The target is a phage tail protein from Gammaproteobacteria, or possibly one domain of it. The binding site lies mostly across a set of strands, with a short stretch of helix and some loops at its edges.

Target sequence: MTRGTDLTADIKANLELINPAAGYYTDLKGVFELRAAKDNQPMPFALLAWQDDATEKRGLRDAQRLRSYAVQGVFPSEAALADLEKFHFDVLRALGYGARVFGRPINAVIVGDSAEIEPAIDGSTKTTITITLEARYTEAYA

The starting design is a helical minibinder of 63 residues: MSLAEEARAAAERTHDSVRANNFADRERRRRFSIVFRLRYKADLYEKGELTARGVRKFLARVS

The predicted pose of the binder on its target:
Amino acid sequence: MTRGTDLTADIKANLELINPAAGYYTDLKGVFELRAAKDNQPMPFALLAWQDDATEKRGLRDAQRLRSYAVQGVFPSEAALADLEKFHFDVLRALGYGARVFGRPINAVIVGDSAEIEPAIDGSTKTTITITLEARYTEAYA
Amino acid sequence: MSLAEEARAAAERTHDSVRANNFADRERRRRFSIVFRLRYKADLYEKGELTARGVRKFLARVS
């Protein structure tokens, strides 16, 4: 598999550890790629996708890449602010912010993050928090 | 063009703006968040889980 594919799989696997039995606050019901949650999926759940992947530095047989992931927590319309804040904390802790976070041969690190909360108003039935994560990694092409 | 198609087109325009400009890190991340949310709202609209009013209000906010 490619290093980019392994990175996505590793992020998803770490997010799937988010539950109270594992020492996290959020009882996360599932993690789904490319907005592909099931109909009537129990909440809270998370969506994982990347929107952009760009070359930062080009080597002879590899490239340093910057990839922008989104992790969106999807909550009931009546979710408390504290629950969204706890999910935000859980995601950053699960991904080992500020350290080499992945034990595979991927040499990837999260180099930036931000979050935006969108309350359930104006015709929306769900409250969401969208966490943008920028990951730097090296892909090998030869 | 359906309203979902309008939202997805807005997502594409927002993504293109990031590629065409050299935004500071915070603004780049903000725009990527908008890209994801536009696509998600288009999906919700098609599923009947978000009203046309909800999509239009978000489009107006991010325009």

All structures and effects on binding described here are computed predictions, not laboratory measurements.

## Mutant 1

What does F32H do? The binder's Phe32, on helix 2, rests against the target's Asp52 and Ser68.

The change is predicted to impair binding. His32 keeps both contacts and adds a hydrogen bond to Ser68, which apparently does not make up for losing the larger, more hydrophobic ring.

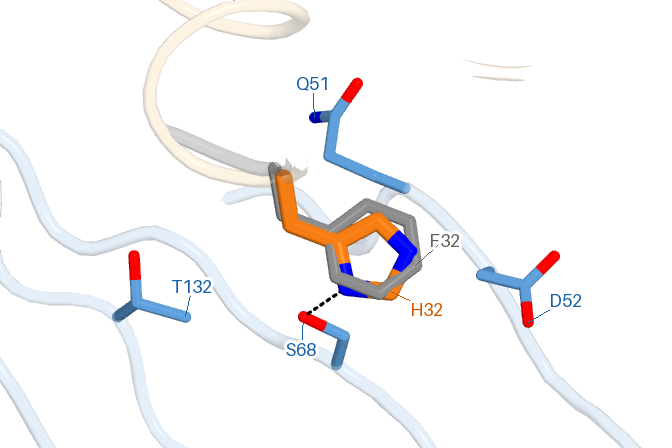
F32H beside the target's Gln51, Asp52 and Ser68, with the old side chain gray, the new one orange and target residues blue. Throughout, dashed lines are the polar contacts of just the one model drawn; the description keeps to bonds found in a majority of the models.

## Mutant 2

How does E49D fare, shortening a binder loop residue that forms a salt bridge with the target's Lys126?

Predicted affinity stays about level. Asp49 loses the bridge and lies near the target's like-charged Asp39, so this pairing seems to contribute little. Glu49 stays.

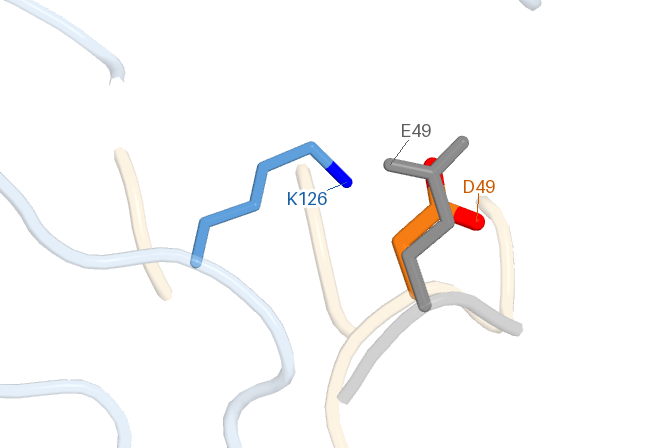
E49D and the target's Lys126.

## Mutant 3

What happens with F36H? The binder's Phe36, on helix 2, touches the target's Arg35, Leu47, Ala49, Gln51, Ala70 and Gln72.

Predicted affinity falls sharply. Of those partners His36 keeps only Gln51 and Ala70, while the binder's Tyr40 and Phe58 also lose contacts. In this setting, the smaller polar ring probably leaves the patch poorly filled.

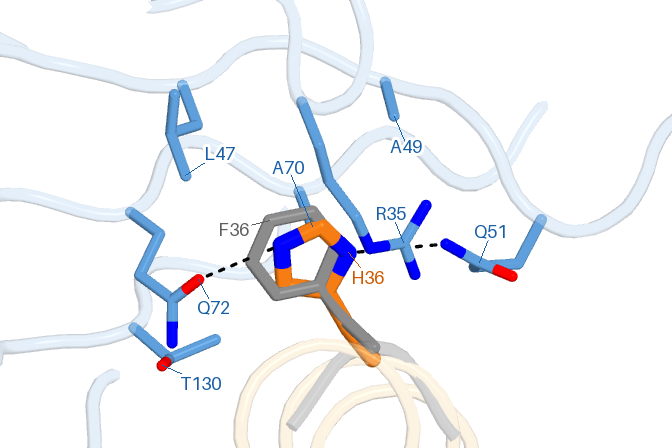
F36H among the target's Arg35, Leu47, Ala49, Gln51, Ala70 and Gln72.

## Mutant 4

What about F32L, which puts a branched aliphatic side chain where the binder's ring meets the target's Asp52 and Ser68?

This is predicted to impair binding severely. Leu32 reaches Asp52 but not Ser68. Since histidine cost less, a flat ring may matter more here than hydrophobicity alone.

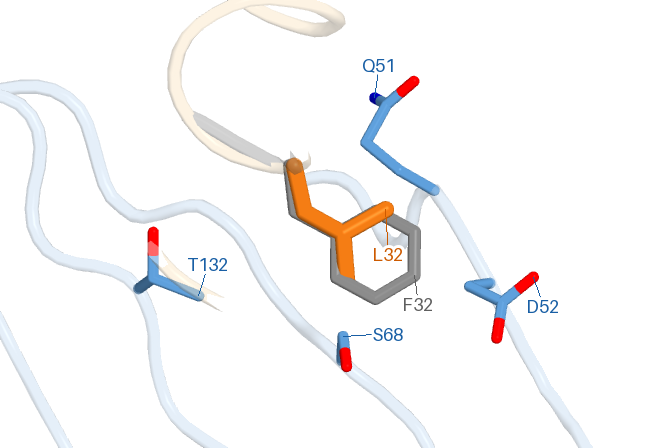
F32L near the target's Gln51, Asp52 and Ser68.

## Mutant 5

How do R19A and F36W do together? The binder's Arg19, on helix 1, pairs with the target's Asp52, while Phe36 covers the patch around the target's Leu47 and Ala70.

Predicted affinity falls. Ala19 has no stable partner. Trp36 keeps the old contacts, adds the target's Leu34 and Thr130, and hydrogen-bonds to Gln72. The lost salt bridge or the bulkier ring could be responsible.

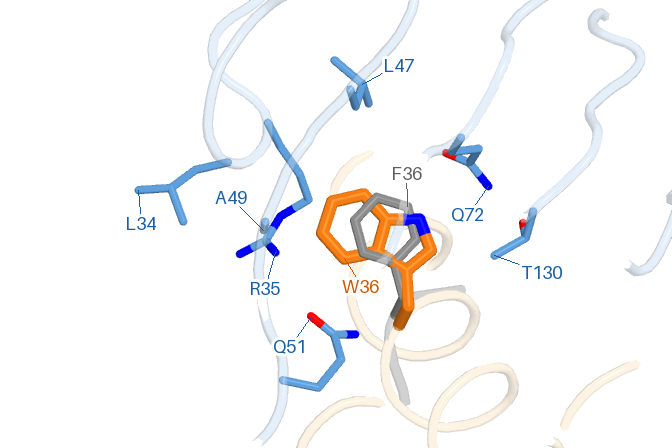
F36W with the target's Leu34, Arg35, Leu47, Gln72 and Thr130.

## Mutant 6

What comes of combining R29M with F36H? The binder's Arg29, on helix 2, lies across the target's Asp113, Ser114 and Thr132 and forms a salt bridge with Glu134. Phe36 is still on its broad patch.

The pair is predicted to improve binding and becomes the running best. Met29 gives up the bridge but keeps the packing and extends it to the target's Gly112. His36 touches Gln51 and Ala70 and now hydrogen-bonds to Gln72.

Only R29M separates this from mutant 3, so methionine makes the difference when His36 is present, perhaps by letting the helix settle more snugly on the strands. Whether histidine beats phenylalanine alongside Met29 is untested.

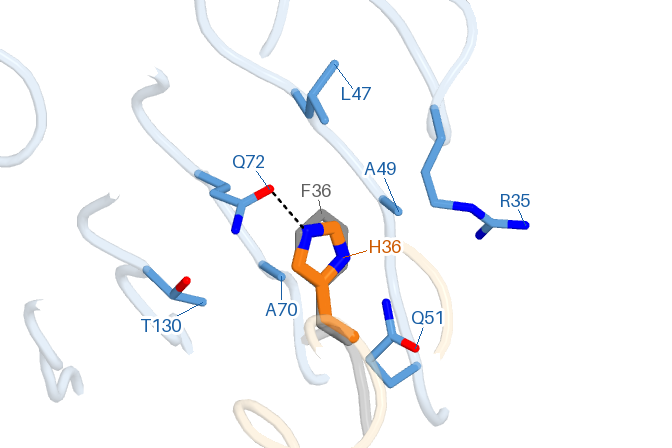
F36H with the target's Gln51, Ala70, Gln72 and their neighbors.

## Mutant 7

What is the effect of D43H? The binder's Asp43, late in helix 2, makes a salt bridge with Arg35 on a target helix.

Predicted affinity rises, and this mutant takes over as the running best. His43 leans on the target's Leu34 and Arg35, and the backbone of the binder's Phe32 gains a hydrogen bond to Gln51, though a few contacts elsewhere lapse. A ring against this helix may be worth more than the charge pair.

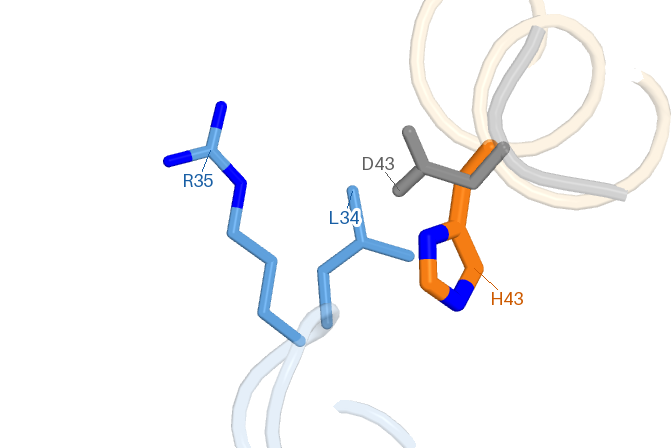
D43H beside the target's Leu34 and Arg35.

## Mutant 8

How does Y40K turn out? The binder's Tyr40, on helix 2, sits against the target's Leu34, Leu47 and Gln72.

Predicted affinity drops steeply, and the binder can no longer be placed with confidence. No new contacts can be trusted, but a charged, flexible lysine is plausibly a poor cover for two leucines.

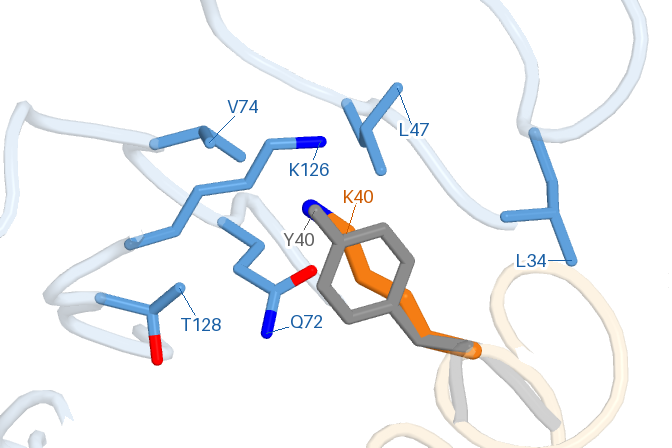
Y40K laid onto the earlier design's pose, near the target's Leu34, Leu47 and Gln72.

## Mutant 9

What does T51S do to a binder loop residue that only grazes the target's Asp122 and Gly123?

Predicted binding is essentially unchanged. Ser51 still brushes Gly123, and the missing methyl group probably had little to do. Thr51 is kept.

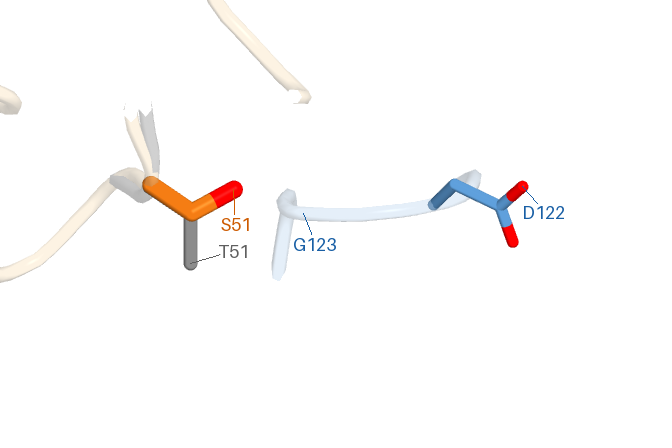
T51S near the target's Asp122 and Gly123.

## Mutant 10

What follows from S33I with F58W? The binder's Ser33, on helix 2, hydrogen-bonds to the target's Glu116, and Phe58, on helix 3, has only slight contact with Glu118.

Together they are predicted to impair binding greatly, and the modelled placement becomes unreliable. Isoleucine cannot make serine's side-chain hydrogen bond and may crowd the interface, while tryptophan could disturb the binder's own packing. Their effects cannot be separated.

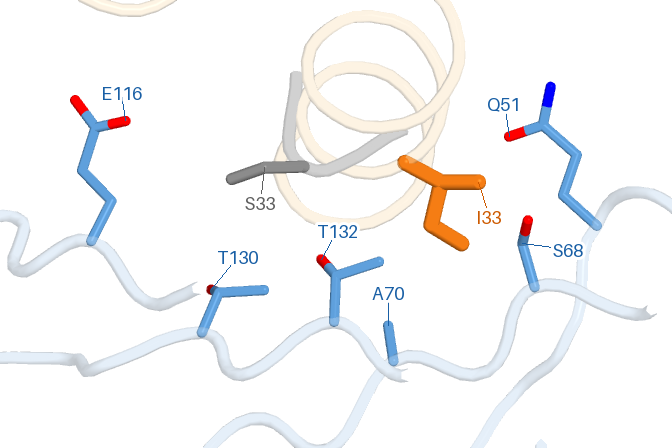
S33I with the target's Glu116, Thr130 and Thr132.

## Mutant 11

And H36K? The binder's His36 now touches the target's Ala70 and hydrogen-bonds to Gln72.

Predicted affinity falls a long way, with no dependable binding position. This uncharged patch has accommodated rings, and it probably offers nothing to offset burying lysine's charge.

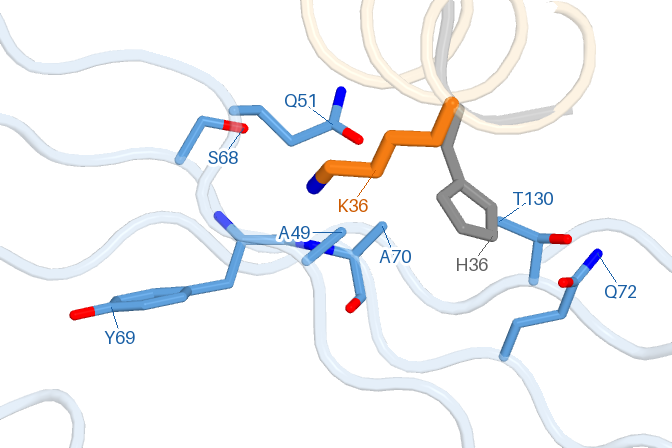
H36K laid onto the earlier design's pose, near the target's Gln51, Ala70 and Gln72.

## Mutant 12

How does R30K compare, at a position on the binder's helix 2 that just skims the target's Glu116?

There is no appreciable shift in predicted affinity. Lys30 keeps the charge and the same faint contact, which likely explains the tie. Arg30 remains.

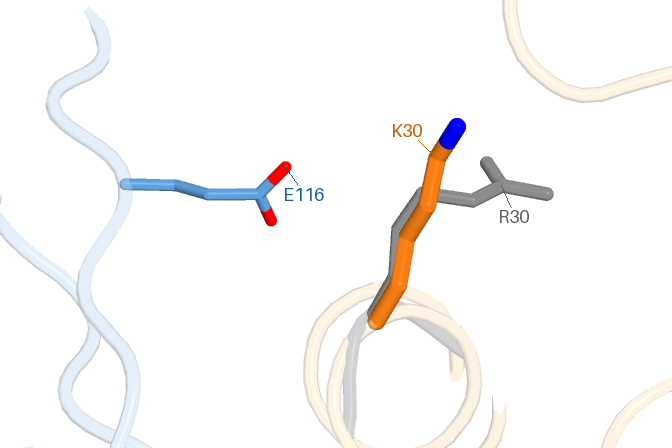
R30K and the target's Glu116.

## Mutant 13

What happens when M29R accompanies K57R? The binder's Met29 spans the target's Gly112, Asp113, Ser114, Thr132 and Glu134, with a backbone hydrogen bond to Thr132. Lys57, on helix 3, rests on the target's Asp122 and pairs with its charge.

The mutant is predicted to impair binding heavily. Arg29 regains the Glu134 bridge but loses Thr132, and Arg57 keeps its bridge without the packing. The result echoes mutant 3, which also had Arg29 with His36, although K57R may share the blame.

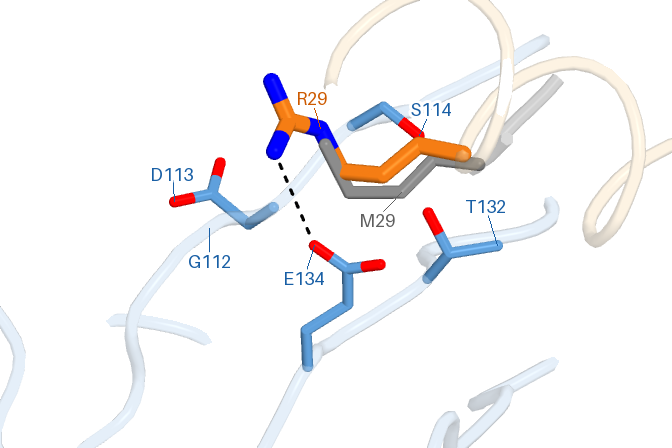
M29R over the target's Gly112, Asp113, Ser114, Thr132 and Glu134.

## Mutant 14

What does R37M bring? The binder's Arg37, on helix 2, bridges to the target's Glu116 and Glu118 and lies against Thr130.

Predicted affinity falls substantially. Met37 merely touches Glu118, and the binder's Phe32 loses its hold on Gln51. Unlike position 29, this spot between two glutamates appears to need a positive charge.

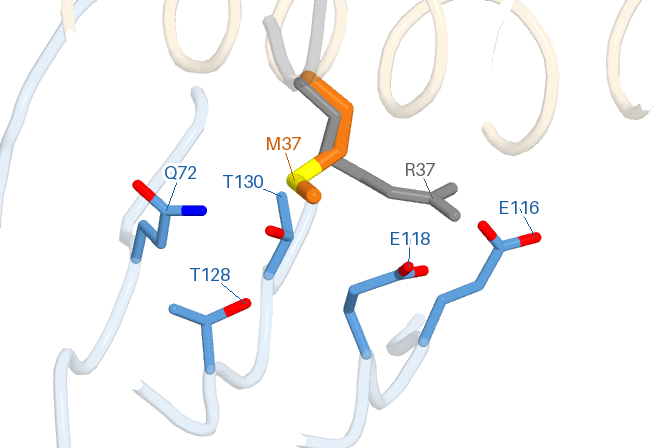
R37M near the target's Glu116, Glu118 and Thr130.

## Mutant 15

How do H36Q and H43T perform as a pair? The binder's His36 meets the target's Ala70 and Gln72, and His43 meets Leu34 and Arg35.

A large fall in affinity is predicted. Gln36 preserves the contacts, including the Gln72 hydrogen bond, and adds Thr130, whereas Thr43 only brushes the target's Ala36. Lost packing at position 43 is a plausible cause, but losing the ring at 36 may matter too.

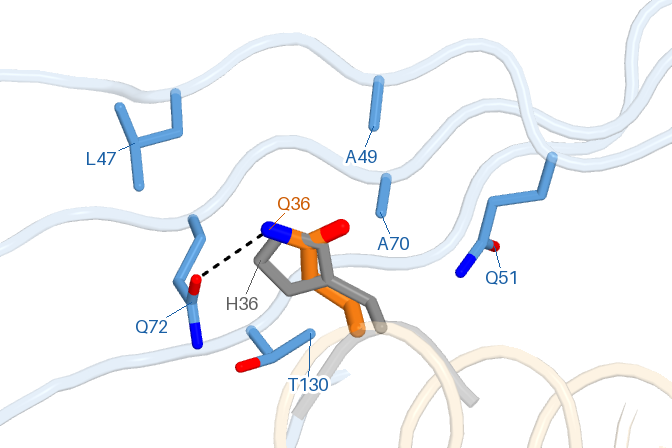
H36Q with the target's Ala70, Gln72 and Thr130.

## Mutant 16

What results from F32N with R61Y? The binder's Phe32 lies on the target's Gln51, Asp52 and Ser68, and Arg61, on helix 3, forms a salt bridge with Glu118.

These changes are predicted to impair binding severely. Asn32 retains only Ser68, to which it hydrogen-bonds, and Tyr61 finds no lasting partner. The bridge from the binder's Arg19 to Asp52 also disappears. This fits a preference for phenylalanine at 32, though neither change is tested alone.

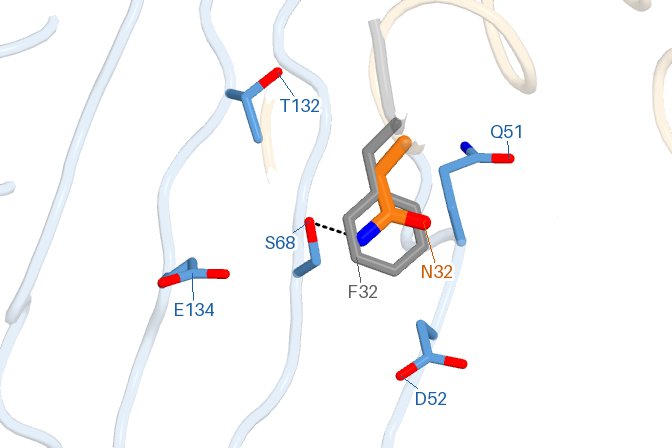
F32N beside the target's Gln51, Asp52 and Ser68.

## Mutant 17

What is the outcome of D25S? The binder's Asp25, early in helix 2, sits close to the target's Glu134, which is also negative.

The change is predicted to improve binding, giving a new running best. Ser25 hydrogen-bonds to Glu134, so the gain probably comes from replacing a repulsion with an attraction.

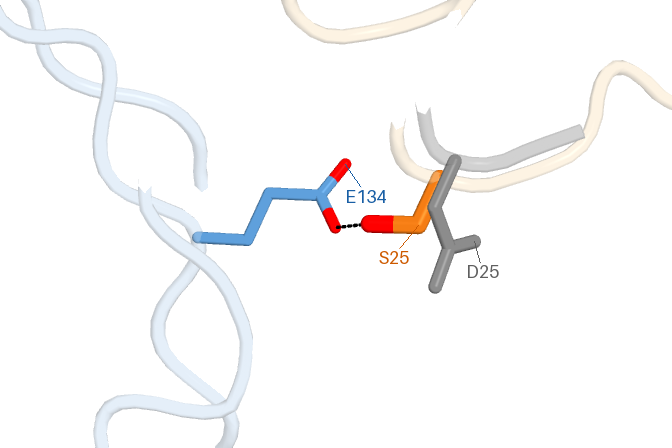
D25S and the target's Glu134.

## Mutant 18

How does L50I fare, where a binder loop leucine rests on the target's Ser124?

Predicted affinity holds roughly steady. Ile50 makes the same contact, suggesting that this edge tolerates either shape, and Leu50 is retained.

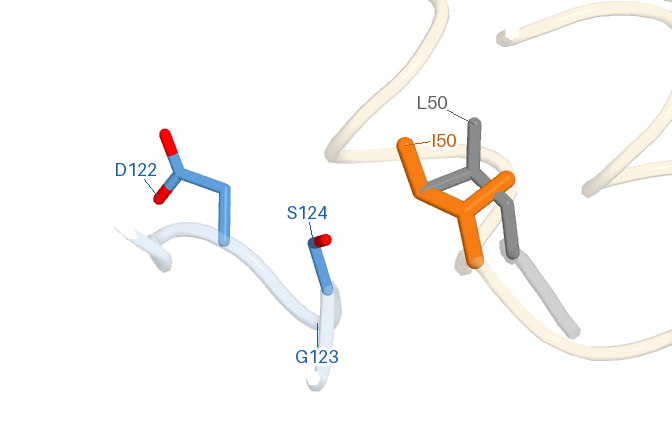
L50I near the target's Asp122, Gly123 and Ser124.

## What does this target want from a binder?

The best design overall is mutant 17, which carries D25S, R29M, F36H and D43H. Its modelled interface is confident, and it is predicted to bind far better than the starting design.

Final sequence: MSLAEEARAAAERTHDSVRANNFASRERMRRFSIVHRLRYKAHLYEKGELTARGVRKFLARVS

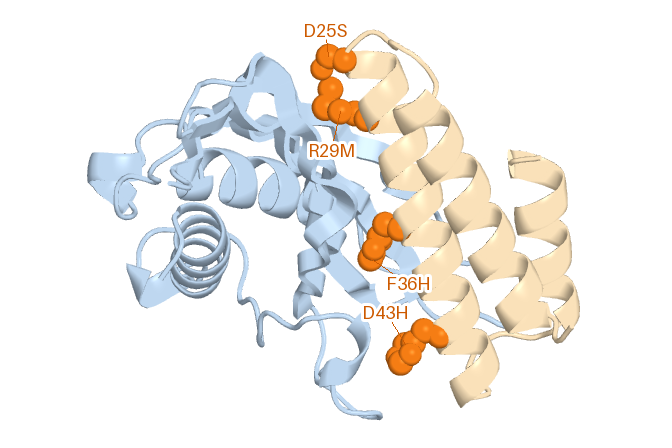
The final complex, with the target pale blue, the binder pale orange and side chains that differ from the start as orange spheres.

The predictions favor an interface carried by the binder's helix 2, with rings facing the less charged parts of the site: Phe32 on the target's Gln51, Asp52 and Ser68, Tyr40 on Leu34 and Leu47, and His43 by Leu34. His36 suits the target's Ala70 and Gln72, but is favored only in the company of Met29, which lies across the strands by Thr132.

Charge is best placed selectively. The predictions favor the binder's Arg37 between the target's Glu116 and Glu118, and a neutral hydrogen-bond donor, Ser25, beside Glu134. The binder's Arg19, Ser33, Lys57 and Arg61 supply further polar contacts, though their individual worth is unresolved. Binder positions 30, 49, 50 and 51 tolerate conservative changes.

The predictions argue against lysine at binder positions 36 or 40, a smaller side chain at 32, an acid at 25, and removing the charge at 37. They also caution against keeping every salt bridge, since those at 29 and 43 give way to packing in designs predicted to bind better.